The site on this target posed a problem of mixed chemistry: two arginines, two of the target's glutamates and a further acidic residue lay among a histidine, a proline and leucines, spread over strands and loops. A binder had to accommodate both signs of charge while covering nonpolar surface. The target was the biotin carboxyl carrier protein subunit of acetyl-CoA carboxylase from Solimonas, or possibly one domain of it, and the binder was a nanobody. All structures and binding effects here were computed, and none was measured in a laboratory.

Target sequence: MSARHVRAPATGTVWQLAAELDAPLAAGSVVLYVESMKMEIPATMPQAGRVTAWLVRVGDAVEEGQPLAELG

Starting nanobody: QVQLQESGGGSVQPGGSLTLSCAASGYTDDDYIVGWFRQAPGKENEGVAAIFVKFGVTTYADSVKGRFTISRDNAKDTVYLRMNSLKPEDTAIYYCASDEDADALSLEYEYWGQGTQVTVSS

Predicted complex (target, then binder):
């Protein structure tokens, strides 16, 4: 079953976007980083696909499990 | 079983305001998305706004940005669509829909309410 969103791996702040919209990505590719407790934690593709929309921007506060991007 | 009940529809003049409500029951937690959709006479159904209930993340169609606001109550069992600066083009049947993982404004939501009519005319 394919996930429709990349979700935050931890509560923190969006530090850096690491993917371009509609670019093909393999499972495990880094989509963005969340800074949590001074660590940069990657949010990764749950399966091969592409990011079709951003739901957050750099500097946004996020909670663990929060949707960050829509996938195609 | 998930059930959705819309309320708050009615008639207003152009420039007026209405607030729609969508009461959701049947979910065991708040990790789901609620979307508002509308279908005007002779037109296809379209997404208007969506909110991820647990996180408060919102998305809006371009045609309603700045005029409509989607929100949730403190208990997270009711979602509201506050519609300001209404135009005749906003006349439609409005539906709330819910899903655990839908794309925010796509029509692929699993559960749908029955609809509430909004009419904007002089």
């Amino acid at each position: 079953m394919s996930a429709r969103h990349v979700r935050a791996p931890a509560t923190g702040t969006v530090w850096q976007l690491a993917a371009e919209l509609d670019a093909p990505l393999a499972a495990g590719s880094v989509v963005l980083y969340v800074e949590s407790m001074k660590m940069e934690i990657p949010a990764t593709m749950p399966q091969a696909g592409r990011v079709t929309a951003w739901l957050v921007r750099v500097g946004d506060a996020v909670e663990e499990g929060q949707p960050l991007a829509e996938l195609g | 079983q998930v059930q959705l009940q819309e309320s708050g529809g009615g008639s207003v003049q152009p420039g007026g305001s209405l607030t729609l409500s969508c009461a959701a029951s049947g979910y065991t937690d708040d990790d789901y998305i609620v979307g508002w959709f509308r279908q005007a006479p002779g037109k296809e159904n379209e997404g208007v706004a969506a909110i991820f209930v647990k996180f408060g993340v919102t998305t809006y169609a371009d045609s309603v940005k700045g005029r409509f606001t989607i929100s949730r109550d403190n208990a997270k069992d009711t979602v509201y669509l506050r519609m300001n600066s209404l135009k005749p083009e906003d006349t439609a049947i409005y539906y709330c829909a819910s899903d655990e993982d839908a794309d925010a404004l796509s029509l692929e939501y699993e559960y749908w309410g029955q609809g509430t009519q909004v009419t904007v005319s002089s």

Numbering runs sequentially along each chain, without an antibody scheme. Every replacement was made in the binder, on the best design so far, here called the working design.

## Round 1: positions 52 and 57

The model said that F52→Y with V57→T weakened the interface. In CDR2, F52 had rested against target H5, L55 and P67, and V57 against target Q66. Both replacements brought a hydroxyl into these contacts, where it may have been costly to bury. The variant had no reliable pose, and neither change could be singled out.

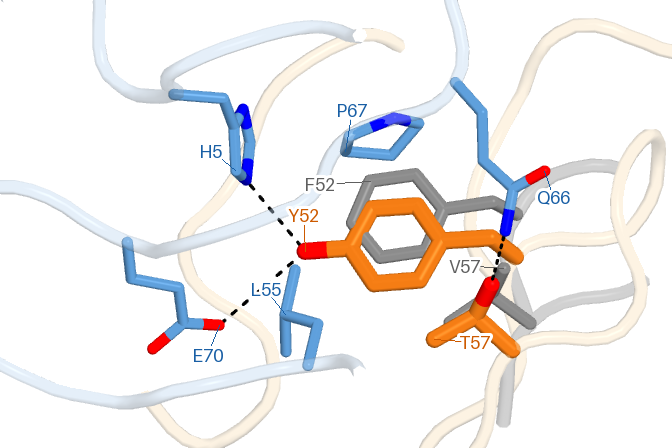
F52→Y and V57→T near target H5, L55, Q66 and P67, with old side chains gray, new ones orange and target residues blue. Here and below, any dashes link polar atoms that lie close in one sampled model; the text follows the consensus of the predictions, so the two can differ.

## Round 2: positions 52 and 102

The predicted consequence of F52→G with A102→G was weaker binding. Glycine removed the ring covering target H5, L55 and P67, along with a CDR3 methyl that had grazed H5. Lost packing and looser loops were plausible causes, though the model could not place the variant with confidence.

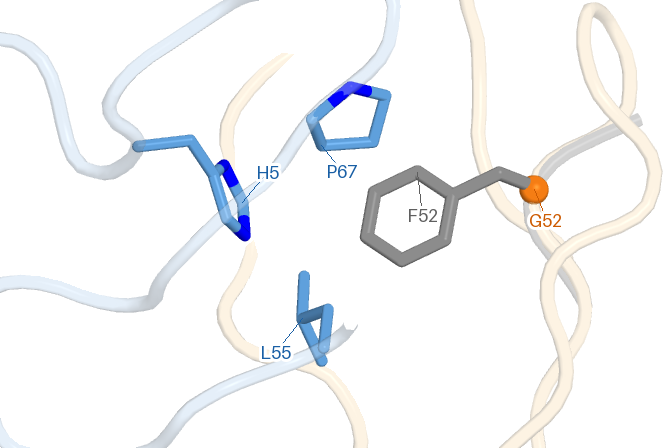
F52→G, laid onto the earlier pose, with target H5, L55 and P67.

## Round 3: position 59

The T59→S variant seemed, in the model, to bind about as strongly as the working design. Either side chain at this CDR2 position only brushed target L55, so the threonine methyl apparently contributed little. T59 stayed.

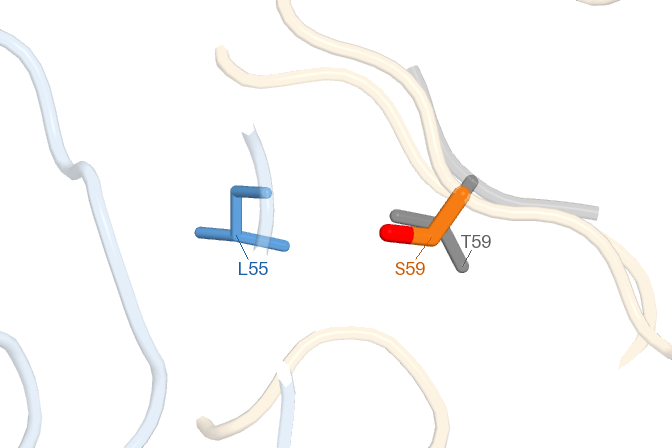
T59→S beside target L55.

## Round 4: positions 55 and 59

Prediction placed F55→Q with T59→W below the working design. F55, in CDR2, had lain across the target loop at E63, G65, Q66 and P67. The pair traded that ring for an amide and put a bulky indole where T59 had skimmed target L55. No dependable pose emerged to separate their effects.

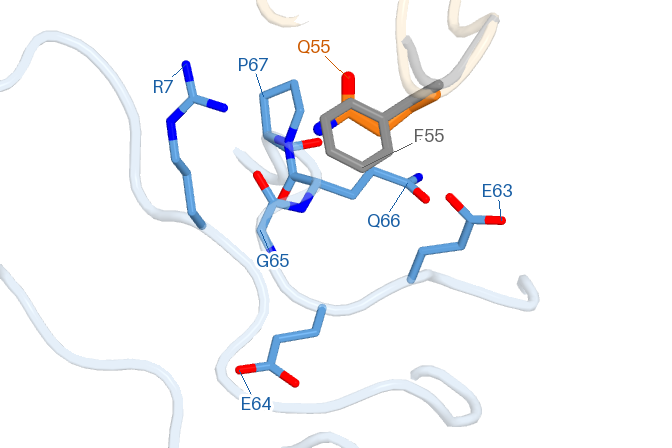
F55→Q, laid onto the earlier pose, with target R7 and E63 through P67.

## Round 5: positions 101 and 103

With D101→V and D103→E, both in CDR3, the modelled binder held the target less firmly. D101 had formed a salt bridge with target R7 and hydrogen bonds to H5 and the R4 backbone, which a valine side chain cannot do. Glutamate at 103 retained a negative charge that had sat close to target E70. Either could have mattered, but the pose was uncertain.

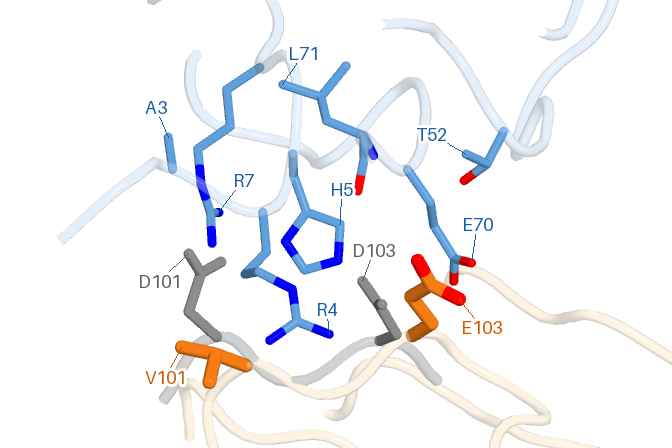
D101→V and D103→E near target R4, H5, R7 and E70.

## Round 6: positions 31 and 104

D31→E with A104→F was expected to leave the binder less able to bind. D31, in CDR1, had paired with target R7, while the backbone of A104, in CDR3, had hydrogen-bonded to target E70. A longer acid might have misaligned the first contact, or a large ring crowded the second. No trustworthy pose was available to decide.

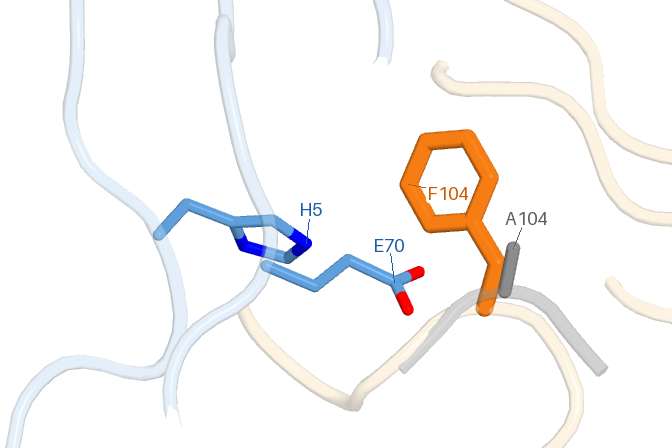
A104→F near target H5 and E70.

## Round 7: position 107

According to the model, L107→G strengthened the interface. This CDR3 position had no lasting contact with the target before or after, so contacts did not explain the gain. Glycine may have let the loop settle differently. G107 entered the working design.

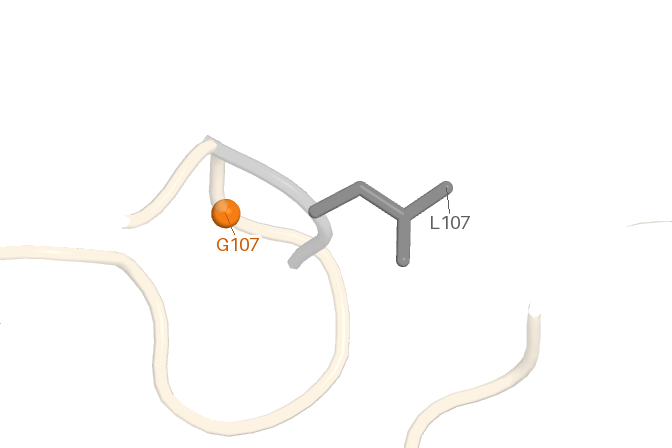
L107→G, with the old binder laid onto the new pose and no target residue close enough to draw.

## Round 8: positions 100 and 103

For E100→D with D103→S, both in CDR3, the computed consequence was greatly strengthened binding. Position 100 only grazed target R7 with either acid. In the working design, D103 had formed a salt bridge with target R4 but also lay near the like charge of target E70. The small, neutral serine lightly touched target R4, H5, E70 and L71. Relief of repulsion may have outweighed the lost bridge. Both replacements were carried forward.

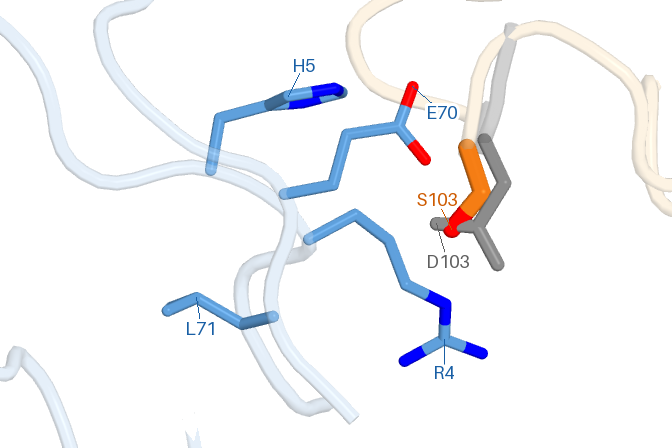
D103→S among target R4, H5, E70 and L71.

## Round 9: position 55

It seemed from the prediction that F55→Q, this time alone, bound far less strongly than the working design. Glutamine still met target Q66 and P67 but lost E63 and G65, and the salt bridge from binder D31 to target R7 also disappeared. The broad, flat ring probably both covered this loop and steadied the neighbouring interface.

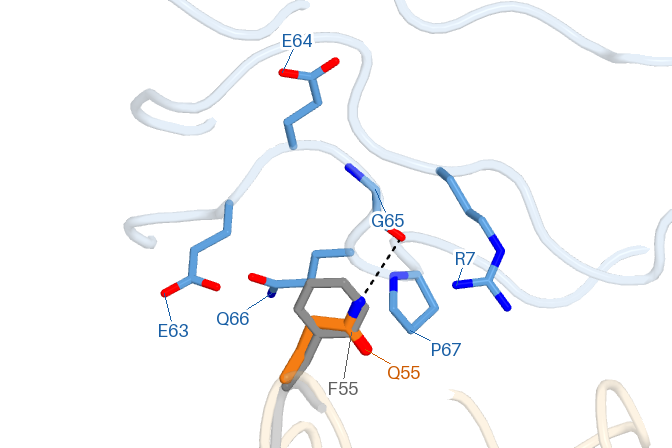
F55→Q with target R7 and E63 through P67.

## Round 10: position 100

The computed comparison put D100→E level with the working design. Both acids made only glancing contact with target R7. Because this reversed half of round 8 at little cost, it pointed to D103→S as the source of that gain. D100 was kept.

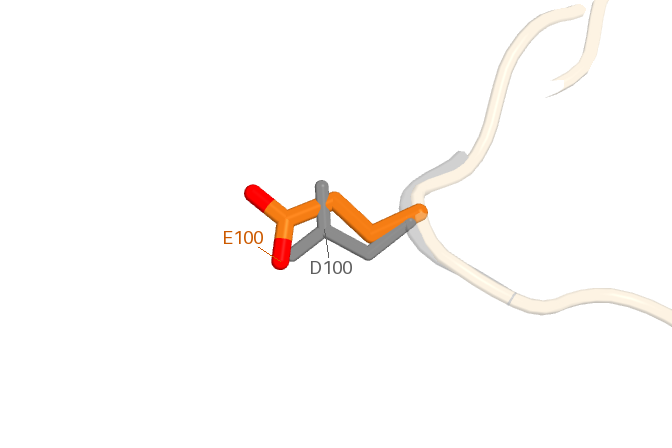
D100→E, with no target residue close enough to draw.

## Round 11: position 31

With D31→K, the binder was predicted to hold the target less firmly. The CDR1 salt bridge to target R7 vanished, and lysine found no stable partner. An amine cannot pair with an arginine and may be repelled by it, which suggested that this position benefited from its negative charge.

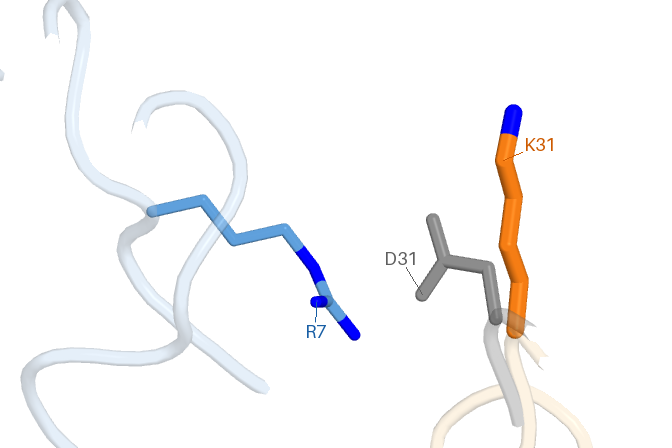
D31→K near target R7.

## Round 12: positions 52 and 103

The F52→L and S103→G variant was predicted to be much less able to bind, and its pose was unresolved. Leucine kept the nonpolar character of F52 but lacked the flat face that had met target H5 and P67. Glycine removed the serine side chain beside target R4 and E70 and may have loosened CDR3. The loss could not be assigned to either.

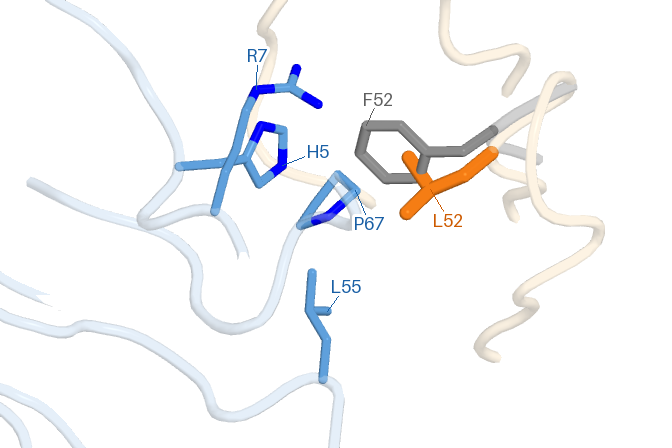
F52→L with target H5, R7, L55 and P67.

## Round 13: positions 52 and 55

The model said that F52→S with F55→Y weakened the interface severely. Serine was probably too small to cover target H5 and P67, while tyrosine added a hydroxyl to the ring lying along the target's E63 to P67 loop. With no credible pose, whether tyrosine alone would be tolerated remained open.

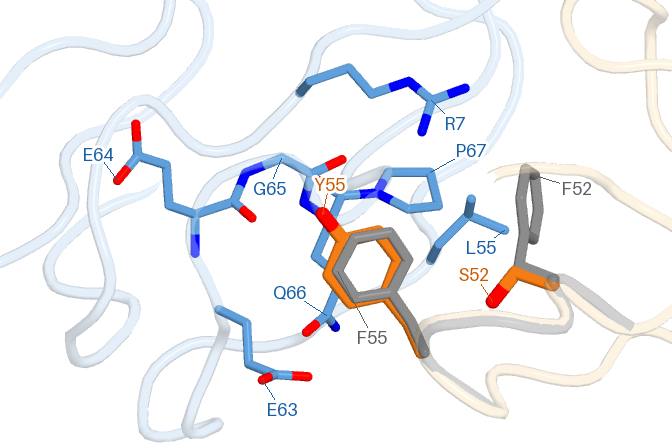
F52→S and F55→Y, laid onto the earlier pose, with target L55 and E63 through P67.

## Round 14: positions 52 and 57

The expected consequence of F52→Q with V57→I was weakened binding. Glutamine kept the contact with target P67 but lost H5, whereas isoleucine sat against target Q66 as valine had. The contacts hinted at the missing ring as the cause, though the two changes were not separated.

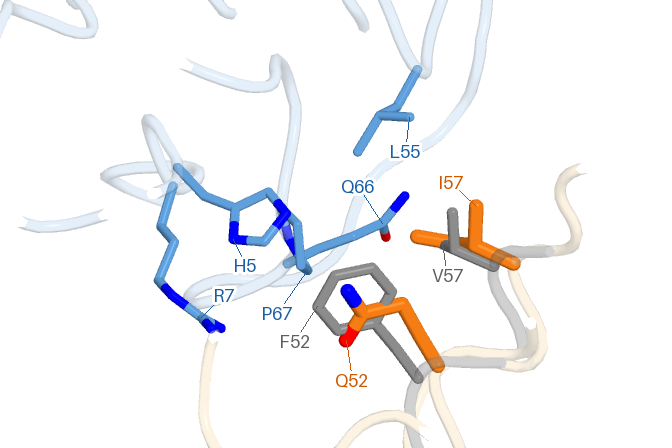
F52→Q and V57→I near target H5, L55, Q66 and P67.

## Round 15: positions 59 and 101

The variant with T59→V and D101→N appeared, by prediction, to bind more strongly than the working design. V59 brushed target L55 just as threonine had. N101 gave up the aspartate's salt bridge to target R7 and its hydrogen bonds to H5. It instead lay against target M1, A3 and R4 and hydrogen-bonded to the backbone of S2 and R4, while binder A102 gained a backbone hydrogen bond to target H5.

An amide can both donate and accept hydrogen bonds, which may have suited the exposed backbone at the target's N-terminus. Neither replacement was tested alone, and both joined the working design.

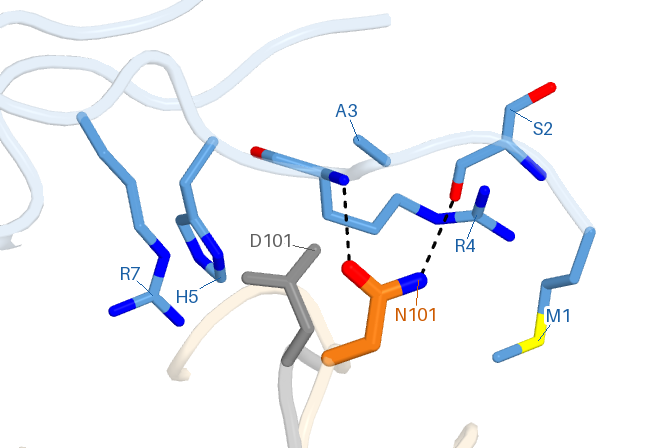
D101→N with target M1 through H5 and R7.

## Round 16: positions 102 and 103

Modelling placed A102→L with S103→P far below the working design. L102 merely grazed target R4 and H5, without the backbone hydrogen bond, and P103 pressed against target R4 and E70. Binder N101 lost its bonds to the target's S2 and R4 backbone, and binder E108 lost its salt bridge to target R4. Leucine's bulk, proline's rigidity or both probably distorted CDR3.

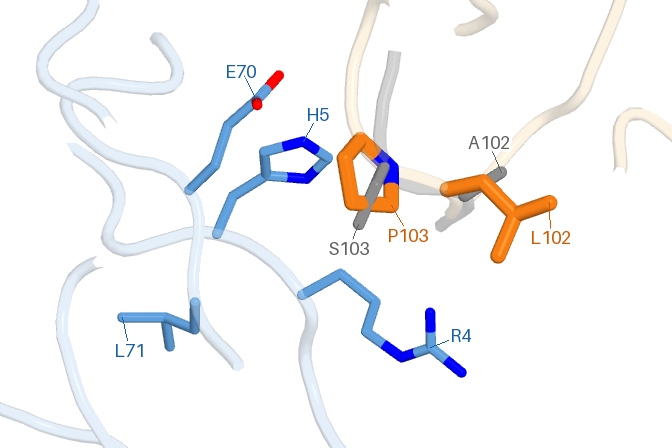
A102→L and S103→P near target R4, H5, E70 and L71.

## Round 17: positions 57 and 102

With V57→H and A102→E, the binder's predicted hold was much less firm, and no convincing pose was found. Histidine put a larger, polar ring where valine had met target Q66. Glutamate added length and charge where the A102 backbone had bonded to target H5. Either might have disrupted a close fit.

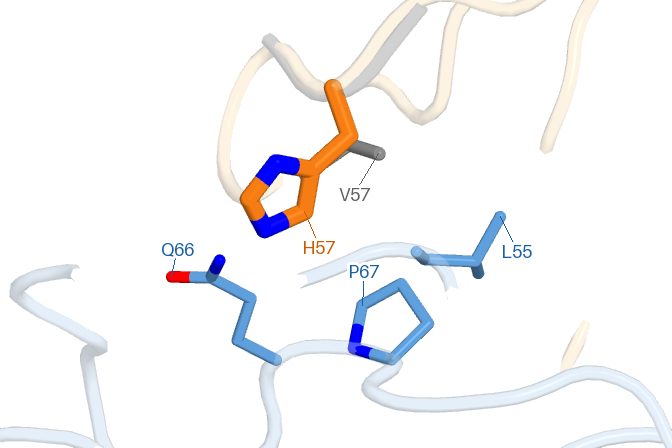
V57→H, laid onto the earlier pose, with target L55, Q66 and P67.

## Round 18: positions 104 and 108

A104→H with E108→Y was expected to leave the binder far less able to bind. Tyrosine could not reproduce the salt bridge from E108, in CDR3, to target R4, and histidine added bulk where the A104 backbone had bonded to target E70. The model gave no firm pose, so both explanations remained tentative.

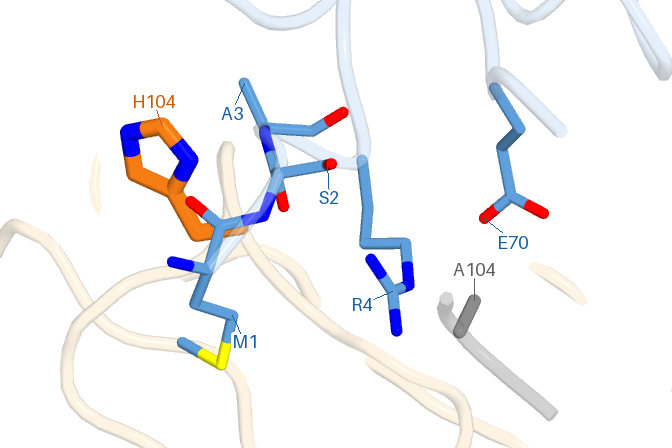
A104→H, laid onto the earlier pose, with target M1 through R4 and E70.

## The resulting design

The best design came from round 15 and carried T59→V, E100→D, D101→N, D103→S and L107→G. It had a confidently modelled interface and was predicted to bind far better than the starting nanobody.

Final nanobody: QVQLQESGGGSVQPGGSLTLSCAASGYTDDDYIVGWFRQAPGKENEGVAAIFVKFGVTVYADSVKGRFTISRDNAKDTVYLRMNSLKPEDTAIYYCASDDNASALSGEYEYWGQGTQVTVSS

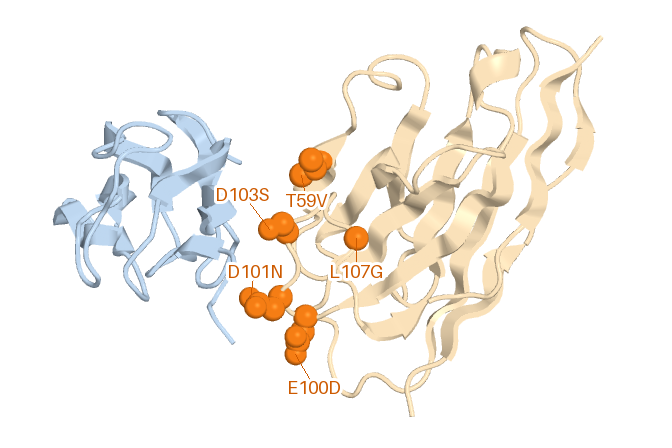
The whole final complex, with the target pale blue, the binder pale orange and side chains that differ from the start as orange spheres.

## What the target asked of a binder

The predictions favored phenylalanine at binder positions 52 and 55, covering target H5, L55 and P67 and the loop from E63, with a compact valine at 57 against Q66. The evidence was most direct for F55, since positions 52 and 57 were only ever changed alongside another residue. They also favored acids facing the target's arginines, D31 opposite R7 and, less certainly, E108 opposite R4.

Within CDR3, the favored arrangement was an amide at 101 along the target's N-terminal backbone, a small neutral serine at 103, and alanines at 102 and 104 whose backbones bonded to target H5 and E70. Glycine at 107 helped without steady contact, while positions 59 and 100 tolerated conservative changes. The predictions argued against a negative charge at 103 beside target E70, a positive one at 31 facing target R7, and loss of either CDR2 ring. Variants with bulky side chains or proline at 102 to 104 also fared worse, though always in paired replacements.